User: What is the target, and what is its binding site like?

Expert: It is a bacterial protein containing a nucleoside phosphorylase domain, and the sequence may cover just one domain. The site spans helices, strands and loops, mixing charged side chains with hydrophobic patches. All structures and effects described here are computed predictions, not measurements.

User: Here is the target: MKEHEYIRQTLERYTGSSLETFCDHLLITNFKPYIRRFQEKTEGVYSEGNFRVVHAAEMNCTMIDFGIGSPQAALLINCLAYLDQLKSVIMLGMCGGIDDTLAVGDFLIPSAAIRGEGTSRHYLPPEFPAIPASSVNLYCIGAVRKAGLAPRCGIVYTTDRRLWEFDEDFVDYLRKQRILGIEMELATLFSVAYHYEIPTGSIMLVSDMPLNKRGVKDKKRHEEIYTNHMEPHLELGIDAVLNLQRSWGAVEKRLRSEW

And the starting 91-residue minibinder: GKLSEDDQKEYNKLQREFDKEIDKLMRISDEGDIDFDMLLVPGGFFANEYLEDLADEVEDEELKEKVKEVGKKMDEIFERVKKIFEKAKNN

Predicted complex (target, then binder):
């Protein structure tokens, strides 16, 4: 169809890449430093358009920095839906920790995301949950455990608004519902990917504790902790993709019984 | 409590103003190859003081001034949003 070809050409323009350059498995992120570090670690081929992209052919993984927010997440997945070789997508993102047992540097493996954003309504009815592919999520969990870390699994809230911290009723809601973390893309990502039958998972780094404000004098220390956690986060993503690839036959079989 | 109709409109307007400041930071990040990504996570409390510290590390004086302006604007937005929700507590 002409529409499908137009969308494929849009993907090429947005990434500065021909379609055949894309690897079968994707890591996606919101952050320029992840792309830079991924390129250094893999010696992959950099390209860009609206998105920043590295193709690491030797590990069969493409990394994309798609920016921030639900509209950008939907745009990316809409374009990827017409990429014939696409097998899986794992998000390496950041979130605010809500549960008071969390600390900066912890990793969350969301089992579901509350659709606190409007974008996903264009793809799924309001009653549908935003969930990852459990078969992919297992490899995200496995990567964290293999590294000797304790993953936190549970529910995150996807918001499309800022400054929600001043809304005490909303904060009370987050606590009462035992929400682990809050971020801006996952519910859209999971919903749009489910609509297109694209298997997804995520590994989310707790980058801050928004309800635990202690003052501004810790800002520079946050930056140092943030930098120190990016490398382990990226390594977890790489490990998850590599193991997912090695087991793709079993993963694909499980996906058929999920969908 | 629940926001009045006028306060809800004000809050919505402030949301859009804040998003415009985020867009400015993203353009500055690209122009100067400066990593502001930590400020773009959902916990928006890091605005002005954090940006002032990061601005001191920016060599380009024009970009440095733009970062400082964003920080001041975000602080103004924070104060206005804070007052809106403080008022709602008494309702």
């Amino acid at each position: 169809m002409k529409e499908h070809e137009y969308i494929r050409q849009t993907l090429e323009r947005y990434t500065g890449s021909s379609l055949e350059t894309f690897c079968d498995h994707l890591l996606i992120t919101n952050f320029k430093p992840y792309i830079r570090r991924f390129q250094e670690k893999t010696e992959g081929v950099y390209s860009e358009g609206n998105f920043r992209v590295v193709h690491a052919a030797e590990m069969n993984c493409t990394m994309i920095d798609f920016g921030i927010g639900s509209p950008q997440a939907a745009l990316l997945i809409n374009c990827l839906a017409y990429l014939d070789q696409l097998k899986s997508v794992i998000m390496l993102g950041m979130c605010g920790g809500i549960d008071d047992t969390l600390a900066v540097g912890d990793f969350l493996i969301p089992s579901a995301a509350i659709r606190g954003e409007g974008t996903s309504r264009h793809y799924l009815p309001p009653e549908f949950p935003a969930i990852p592919a459990s078969s992919v999520n297992l490899y995200c969990i496995g990567a964290v455990r293999k590294a000797g870390l304790a993953p936190r699994c549970g529910i995150v809230y996807t918001t499309d608004r800022r400054l929600w911290e001043f809304d005490e009723d909303f904060v009370d809601y987050l606590r009462k519902q035992r929400i682990l973390g809050i971020e801006m893309e996952l519910a859209t990502l999971f919903s749009v990917a489910y609509h297109y039958e694209i298997p997804t998972g995520s590994i989310m780094l707790v980058s801050d504790m928004p309800l635990n404000k202690r003052g501004v004098k810790d800002k520079k220390r946050h930056e140092e902790i943030y930098t120190n956690h990016m490398e382990p986060h990226l390594e977890l993503g790489i490990d998850a993709v590599l193991n997912l690839q090695r087991s793709w036959g079993a993963v694909e079989k499980r996906l058929r019984s999920e969908w | 409590g629940k926001l009045s109709e006028d306060d809800q409109k004000e809050y919505n307007k402030l949301q859009r103003e804040f998003d415009k400041e985020i867009d400015k930071l993203m353009r500055i990040s690209d122009e100067g190859d400066i990593d502001f990504d930590m400020l773009l996570v959902p916990g928006g409390f890091f605005a002005n003081e954090y940006l002032e510290d990061l601005a001191d590390e920016v060599e380009d004086e024009e970009l440095k001034e733009k970062v400082k302006e964003v920080g001041k604007k975000m602080d103004e937005i924070f104060e206005r949003v804070k007052k809106i929700f403080e008022k709602a507590k008494n309702n």

Does Met38Phe/Tyr50Val in the binder confer improved recognition of the target?

Expert: No; predicted recognition is essentially unaffected. In the binder's loop, Met38 contacts target Tyr226, while the larger Phe38 also reaches target residues including Phe31, Met94 and Ile225. In helix 2, Val50 lies against target Lys217 and Asp218 instead of Lys219. The added contacts bring no net benefit, so the start remains the working design.

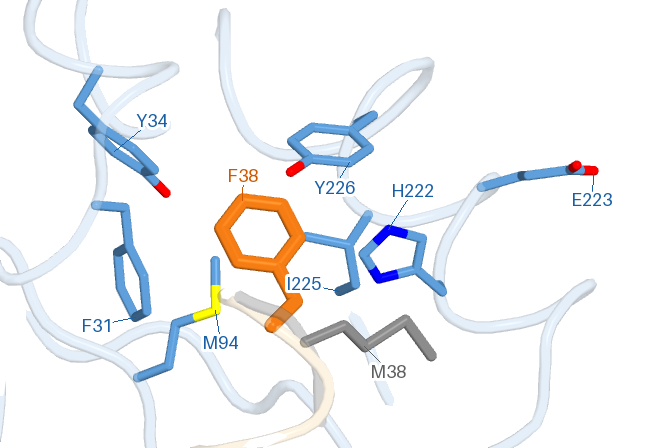
Met38Phe, with the old side chain gray, the new one orange, and target residues including Phe31, Met94 and Tyr226 blue. Each close-up shows one of several predicted models, with close polar atoms joined by dashes; the text follows the consensus of the predictions, so the two can differ.

User: Evaluate Phe18Gln/Phe78Val against the working design.

Expert: This mutant probably matches it, and is not kept. In helix 1, Gln18 still rests against target Arg162 and Leu163, suggesting that a ring is dispensable there. In helix 3, Val78 meets target Phe166 instead of Leu163. Binder Asp19 loses its salt bridge to target Arg162.

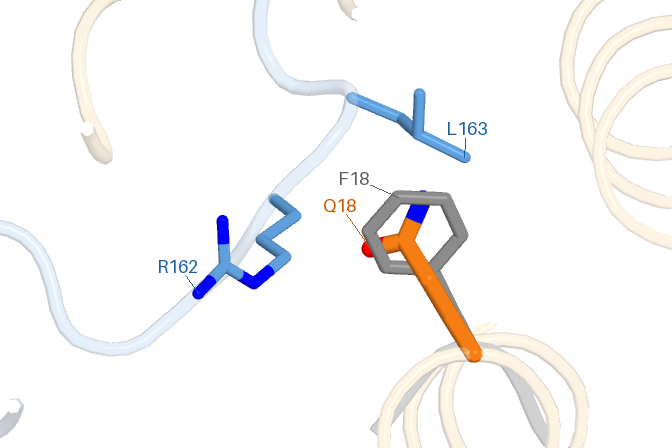
Phe18Gln beside target Arg162 and Leu163.

User: Following Phe78Leu/Phe85Leu, how does binding compare?

Expert: It is predicted to be far worse. These helix 3 rings cover target Leu163, Phe166 and Asp167. Leucines may fit that surface less well, but the mutant cannot be placed reliably, so its contacts offer no explanation.

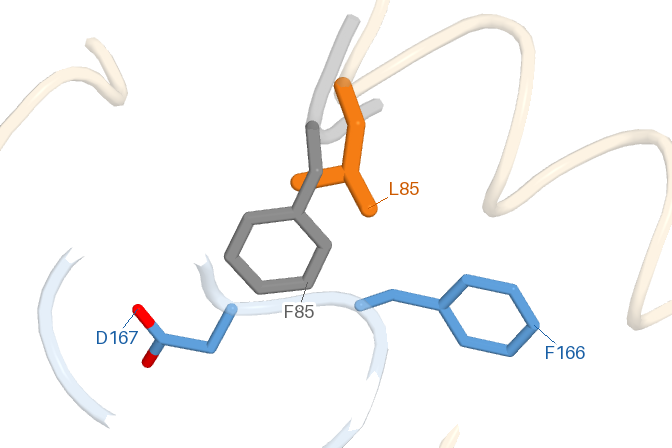
Phe85Leu beside target Phe166 and Asp167.

User: Tighter or looser binding after Pro42Ser/Glu49Asp?

Expert: Neither, really, in the prediction. Loop residue Pro42 nestles against target Ile182, Glu183 and Met184, whereas serine hydrogen-bonds to target Asp208. In helix 2, the shorter Asp49 loses the salt bridge to target Lys219. Gains and losses may cancel, and the working design stays.

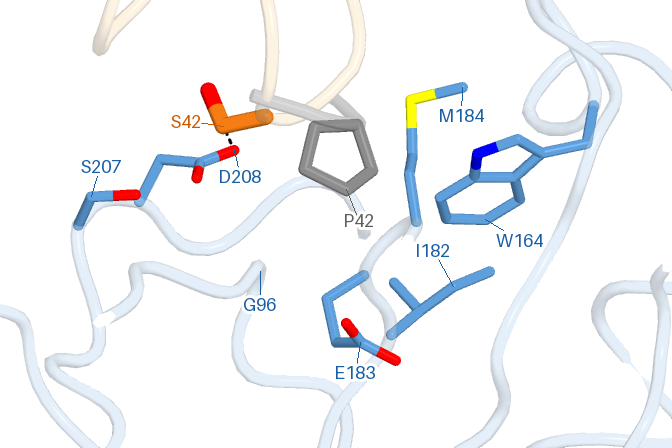
Pro42Ser among target residues including Ile182, Met184 and Asp208.

User: Does Tyr50Arg/Phe85Val improve recognition?

Expert: No, predicted recognition worsens. Binder Tyr50 leans on target Lys219, but arginine finds no lasting partner. Val85 keeps target Phe166 and loses Asp167, while binder Val81 loses target Leu163. Removing either ring could be responsible.

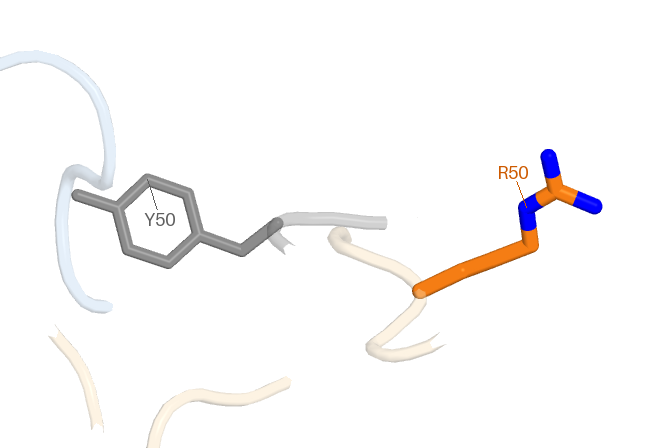
Tyr50Arg, with the old binder overlaid on the new placement and no target residue near enough to draw.

User: How does Leu39Arg/Phe46Ser fare against the working design?

Expert: It probably outperforms it. Neither original loop residue has a consistent target contact; now Arg39 lies against target Phe31, and Ser46 grazes target Asp218. The binder shifts, and its Phe78 gains target Phe166. Polar side chains may suit these positions better than unengaged hydrophobic ones, though neither replacement is tested alone. This mutant becomes the working design.

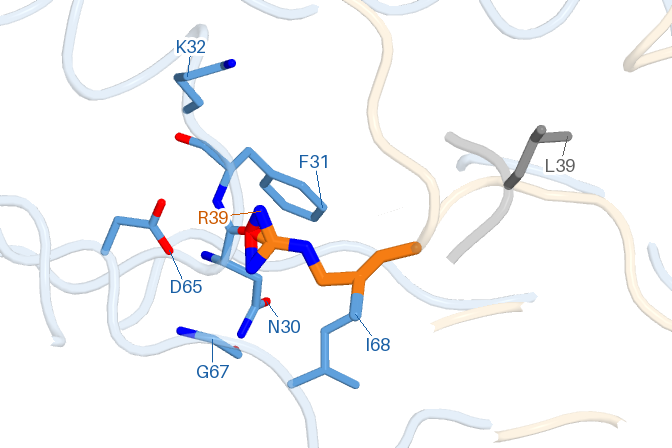
Leu39Arg near target Phe31, Lys32 and Ile68, with the old binder overlaid on the new placement.

User: Following Leu14Ile/Phe85Thr, how does the binder compare?

Expert: It is expected to bind far worse. Position 14, in helix 1, only brushes target Leu163 with either side chain. The small, polar Thr85 keeps target Phe166 but loses Asp167, and binder Gly1, Asp37 and Val81 also lose contacts. The missing ring is the likelier cause, perhaps because it helps seat helix 3.

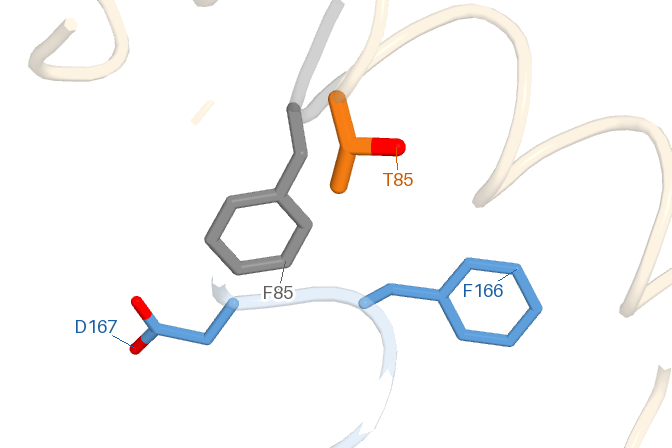
Phe85Thr beside target Phe166 and Asp167.

User: Tighter or looser after Asp35Leu/Phe85Asn?

Expert: Much looser, as modelled. In the loop, Leu35 trades a salt bridge with target Arg36 for hydrophobic contact with target Phe31, Pro33 and Tyr226. Asn85 touches target Phe166 and hydrogen-bonds to its backbone, but loses Asp167, and the binder shifts. The new contacts apparently cannot make up for losing both charge and ring.

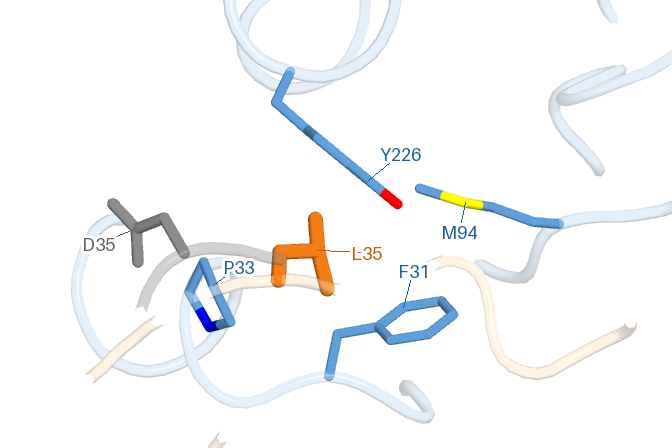
Asp35Leu near target Phe31, Pro33 and Tyr226, with the old binder overlaid on the new placement.

User: Does Gln15Leu/Phe85Tyr confer better recognition?

Expert: No, computed recognition worsens. In helix 1, Gln15 hydrogen-bonds to the backbone of target Arg162; leucine contacts Arg162 and Leu163, but its side chain cannot make that bond. Tyr85 retains target Phe166 and Asp167. The cost could lie in the lost bond, the added hydroxyl, or both.

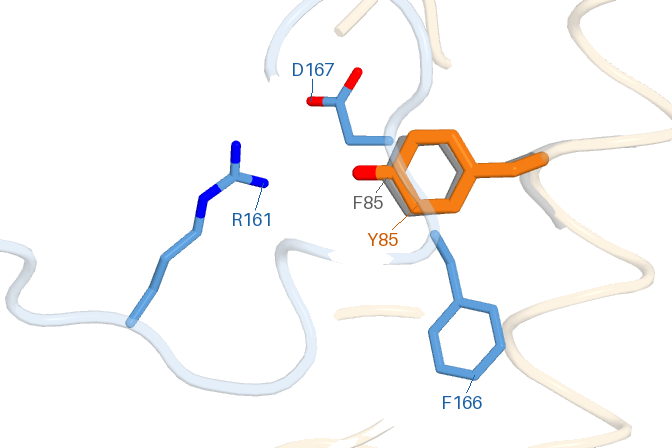
Phe85Tyr with target Arg161, Phe166 and Asp167.

User: Evaluate the effect of Asp37Asn/Pro42Glu.

Expert: The mutant probably outperforms the working design. In the loop, Asn37 keeps the hydrogen bond to target Tyr226 while losing contact with Phe31. Pro42, which by now only skims target Arg221, gives way to a glutamate that forms a salt bridge with target Arg162. Binder Arg39 also pairs with target Asp208, and binder Asp35 with target Lys32. Better charge matching plausibly explains the gain, and both replacements carry forward.

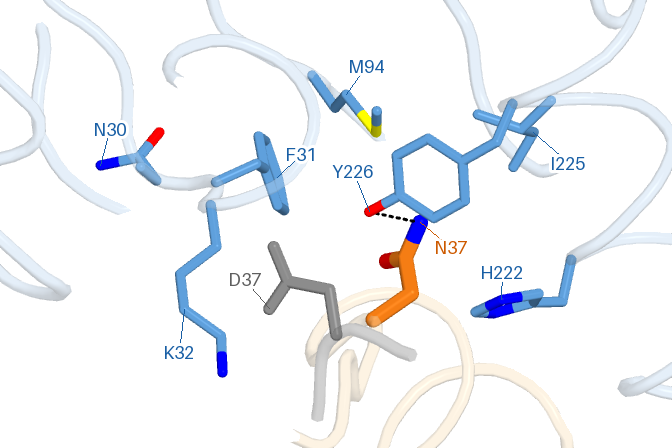
Asp37Asn among target residues including Phe31, His222 and Tyr226.

User: How does binding compare following Asp35Gly/Phe45Leu?

Expert: It is predicted to be worse. Gly35 has no side chain to bridge to target Lys32 and Arg36, and may make the loop floppier. Further along, binder Phe45 covers target Glu165 and Phe166, whereas leucine reaches only Phe166. Either loss may matter.

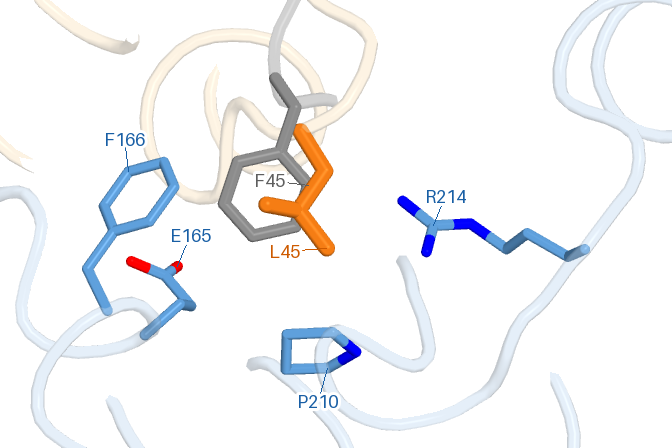
Phe45Leu near target Glu165, Phe166, Pro210 and Arg214.

User: Tighter or looser after Met38Glu/Phe78Lys?

Expert: Tighter, by prediction. Glu38 preserves methionine's contact with target Ile68 and adds a salt bridge to target Arg162. Lys78 touches target Leu163 and Phe166 as the ring does, presumably through its long hydrocarbon stem. Binder Phe45 also gains target Lys217. The new bridge is a plausible cause, but the replacements come as a pair, and both enter the working design.

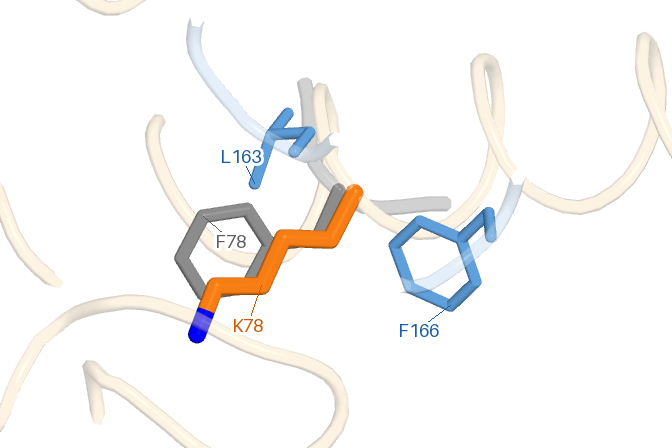
Phe78Lys beside target Leu163 and Phe166.

User: Does Ser46Glu/Lys78Asp improve recognition?

Expert: No, modelled recognition worsens. Loop position 46 makes only glancing contact with target Lys217 either way. Asp78 keeps target Phe166 but loses Leu163. Valine shows the same pattern in an earlier mutant without an overall penalty, so a charge held close to this hydrophobic patch may matter more than shortness.

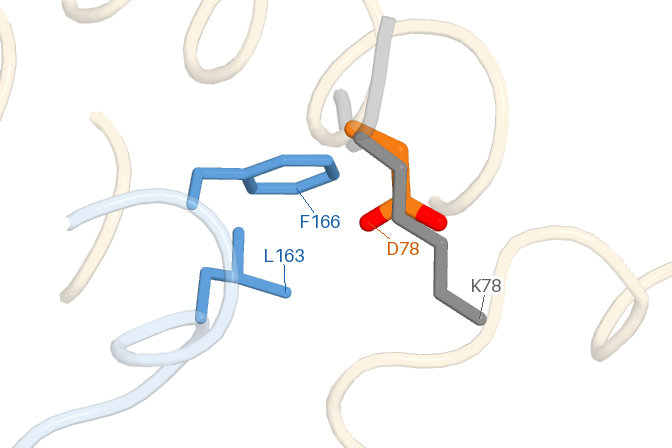
Lys78Asp beside target Leu163 and Phe166.

User: Evaluate Asp30Gln/Arg39Ile against the working design.

Expert: It probably underperforms it by a wide margin. In helix 1, neutral Gln30 loses the salt bridge to target Arg52. Binder Arg39 lies along target Met94 and Cys95, hydrogen-bonds to Ser207 and pairs with Asp208; isoleucine keeps none of this. The binder shifts, and its Asp35 loses its salt bridges too. Dismantling these charge pairs likely explains the drop.

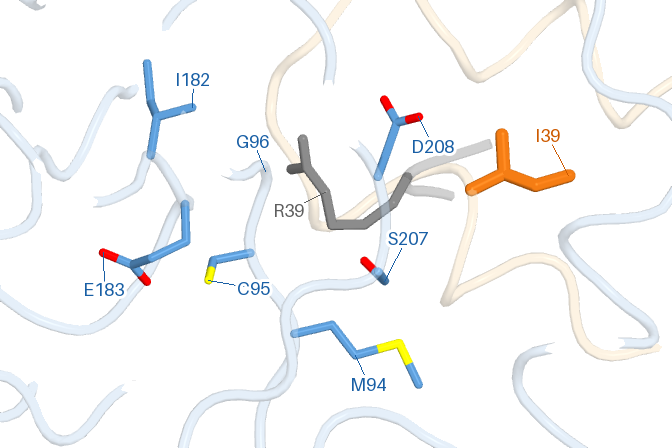
Arg39Ile with target residues including Met94, Cys95, Ser207 and Asp208.

User: Which design is best overall?

Expert: The one carrying Asp37Asn/Met38Glu/Leu39Arg/Pro42Glu/Phe46Ser/Phe78Lys. It is predicted to bind far better than the start, and its interface is modelled with confidence.

Its sequence is: GKLSEDDQKEYNKLQREFDKEIDKLMRISDEGDIDFNERLVEGGFSANEYLEDLADEVEDEELKEKVKEVGKKMDEIKERVKKIFEKAKNN

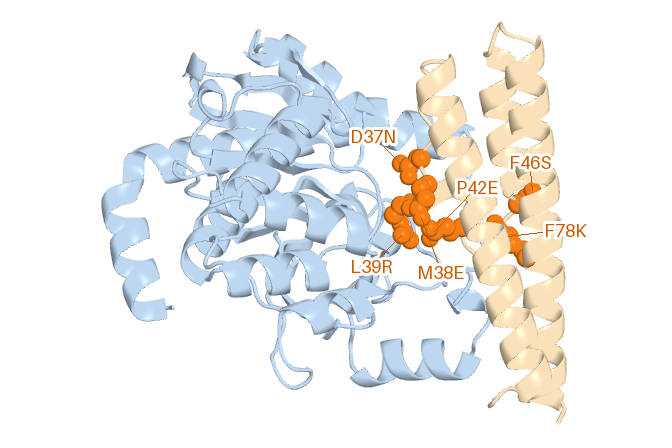
The final complex, with the target pale blue, the binder pale orange and side chains that differ from the start as orange spheres.

User: What does this target want from a binder?

Expert: The predictions favor matched charges around hydrophobic contacts, though paired replacements leave individual contributions uncertain. In the binder's loop, that means acidic Glu38 and Glu42 for target Arg162, Asp35 for target Lys32 and Arg36, a long, basic Arg39 for target Asp208, and a hydrogen-bonding Asn37 for target Tyr226. Helix 1 supplies Asp30 for target Arg52, plus Tyr11 and Gln15 for the backbone of target Arg162.

In helix 3, they favor Phe85 against target Phe166 and Asp167, and a side chain at 78, such as lysine, whose hydrocarbon portion meets target Leu163 and Phe166. They argue against aspartate at 78, against stripping the charges at 30, 35 and 39, and against replacing Phe85, since every mutant lacking it is predicted to bind worse.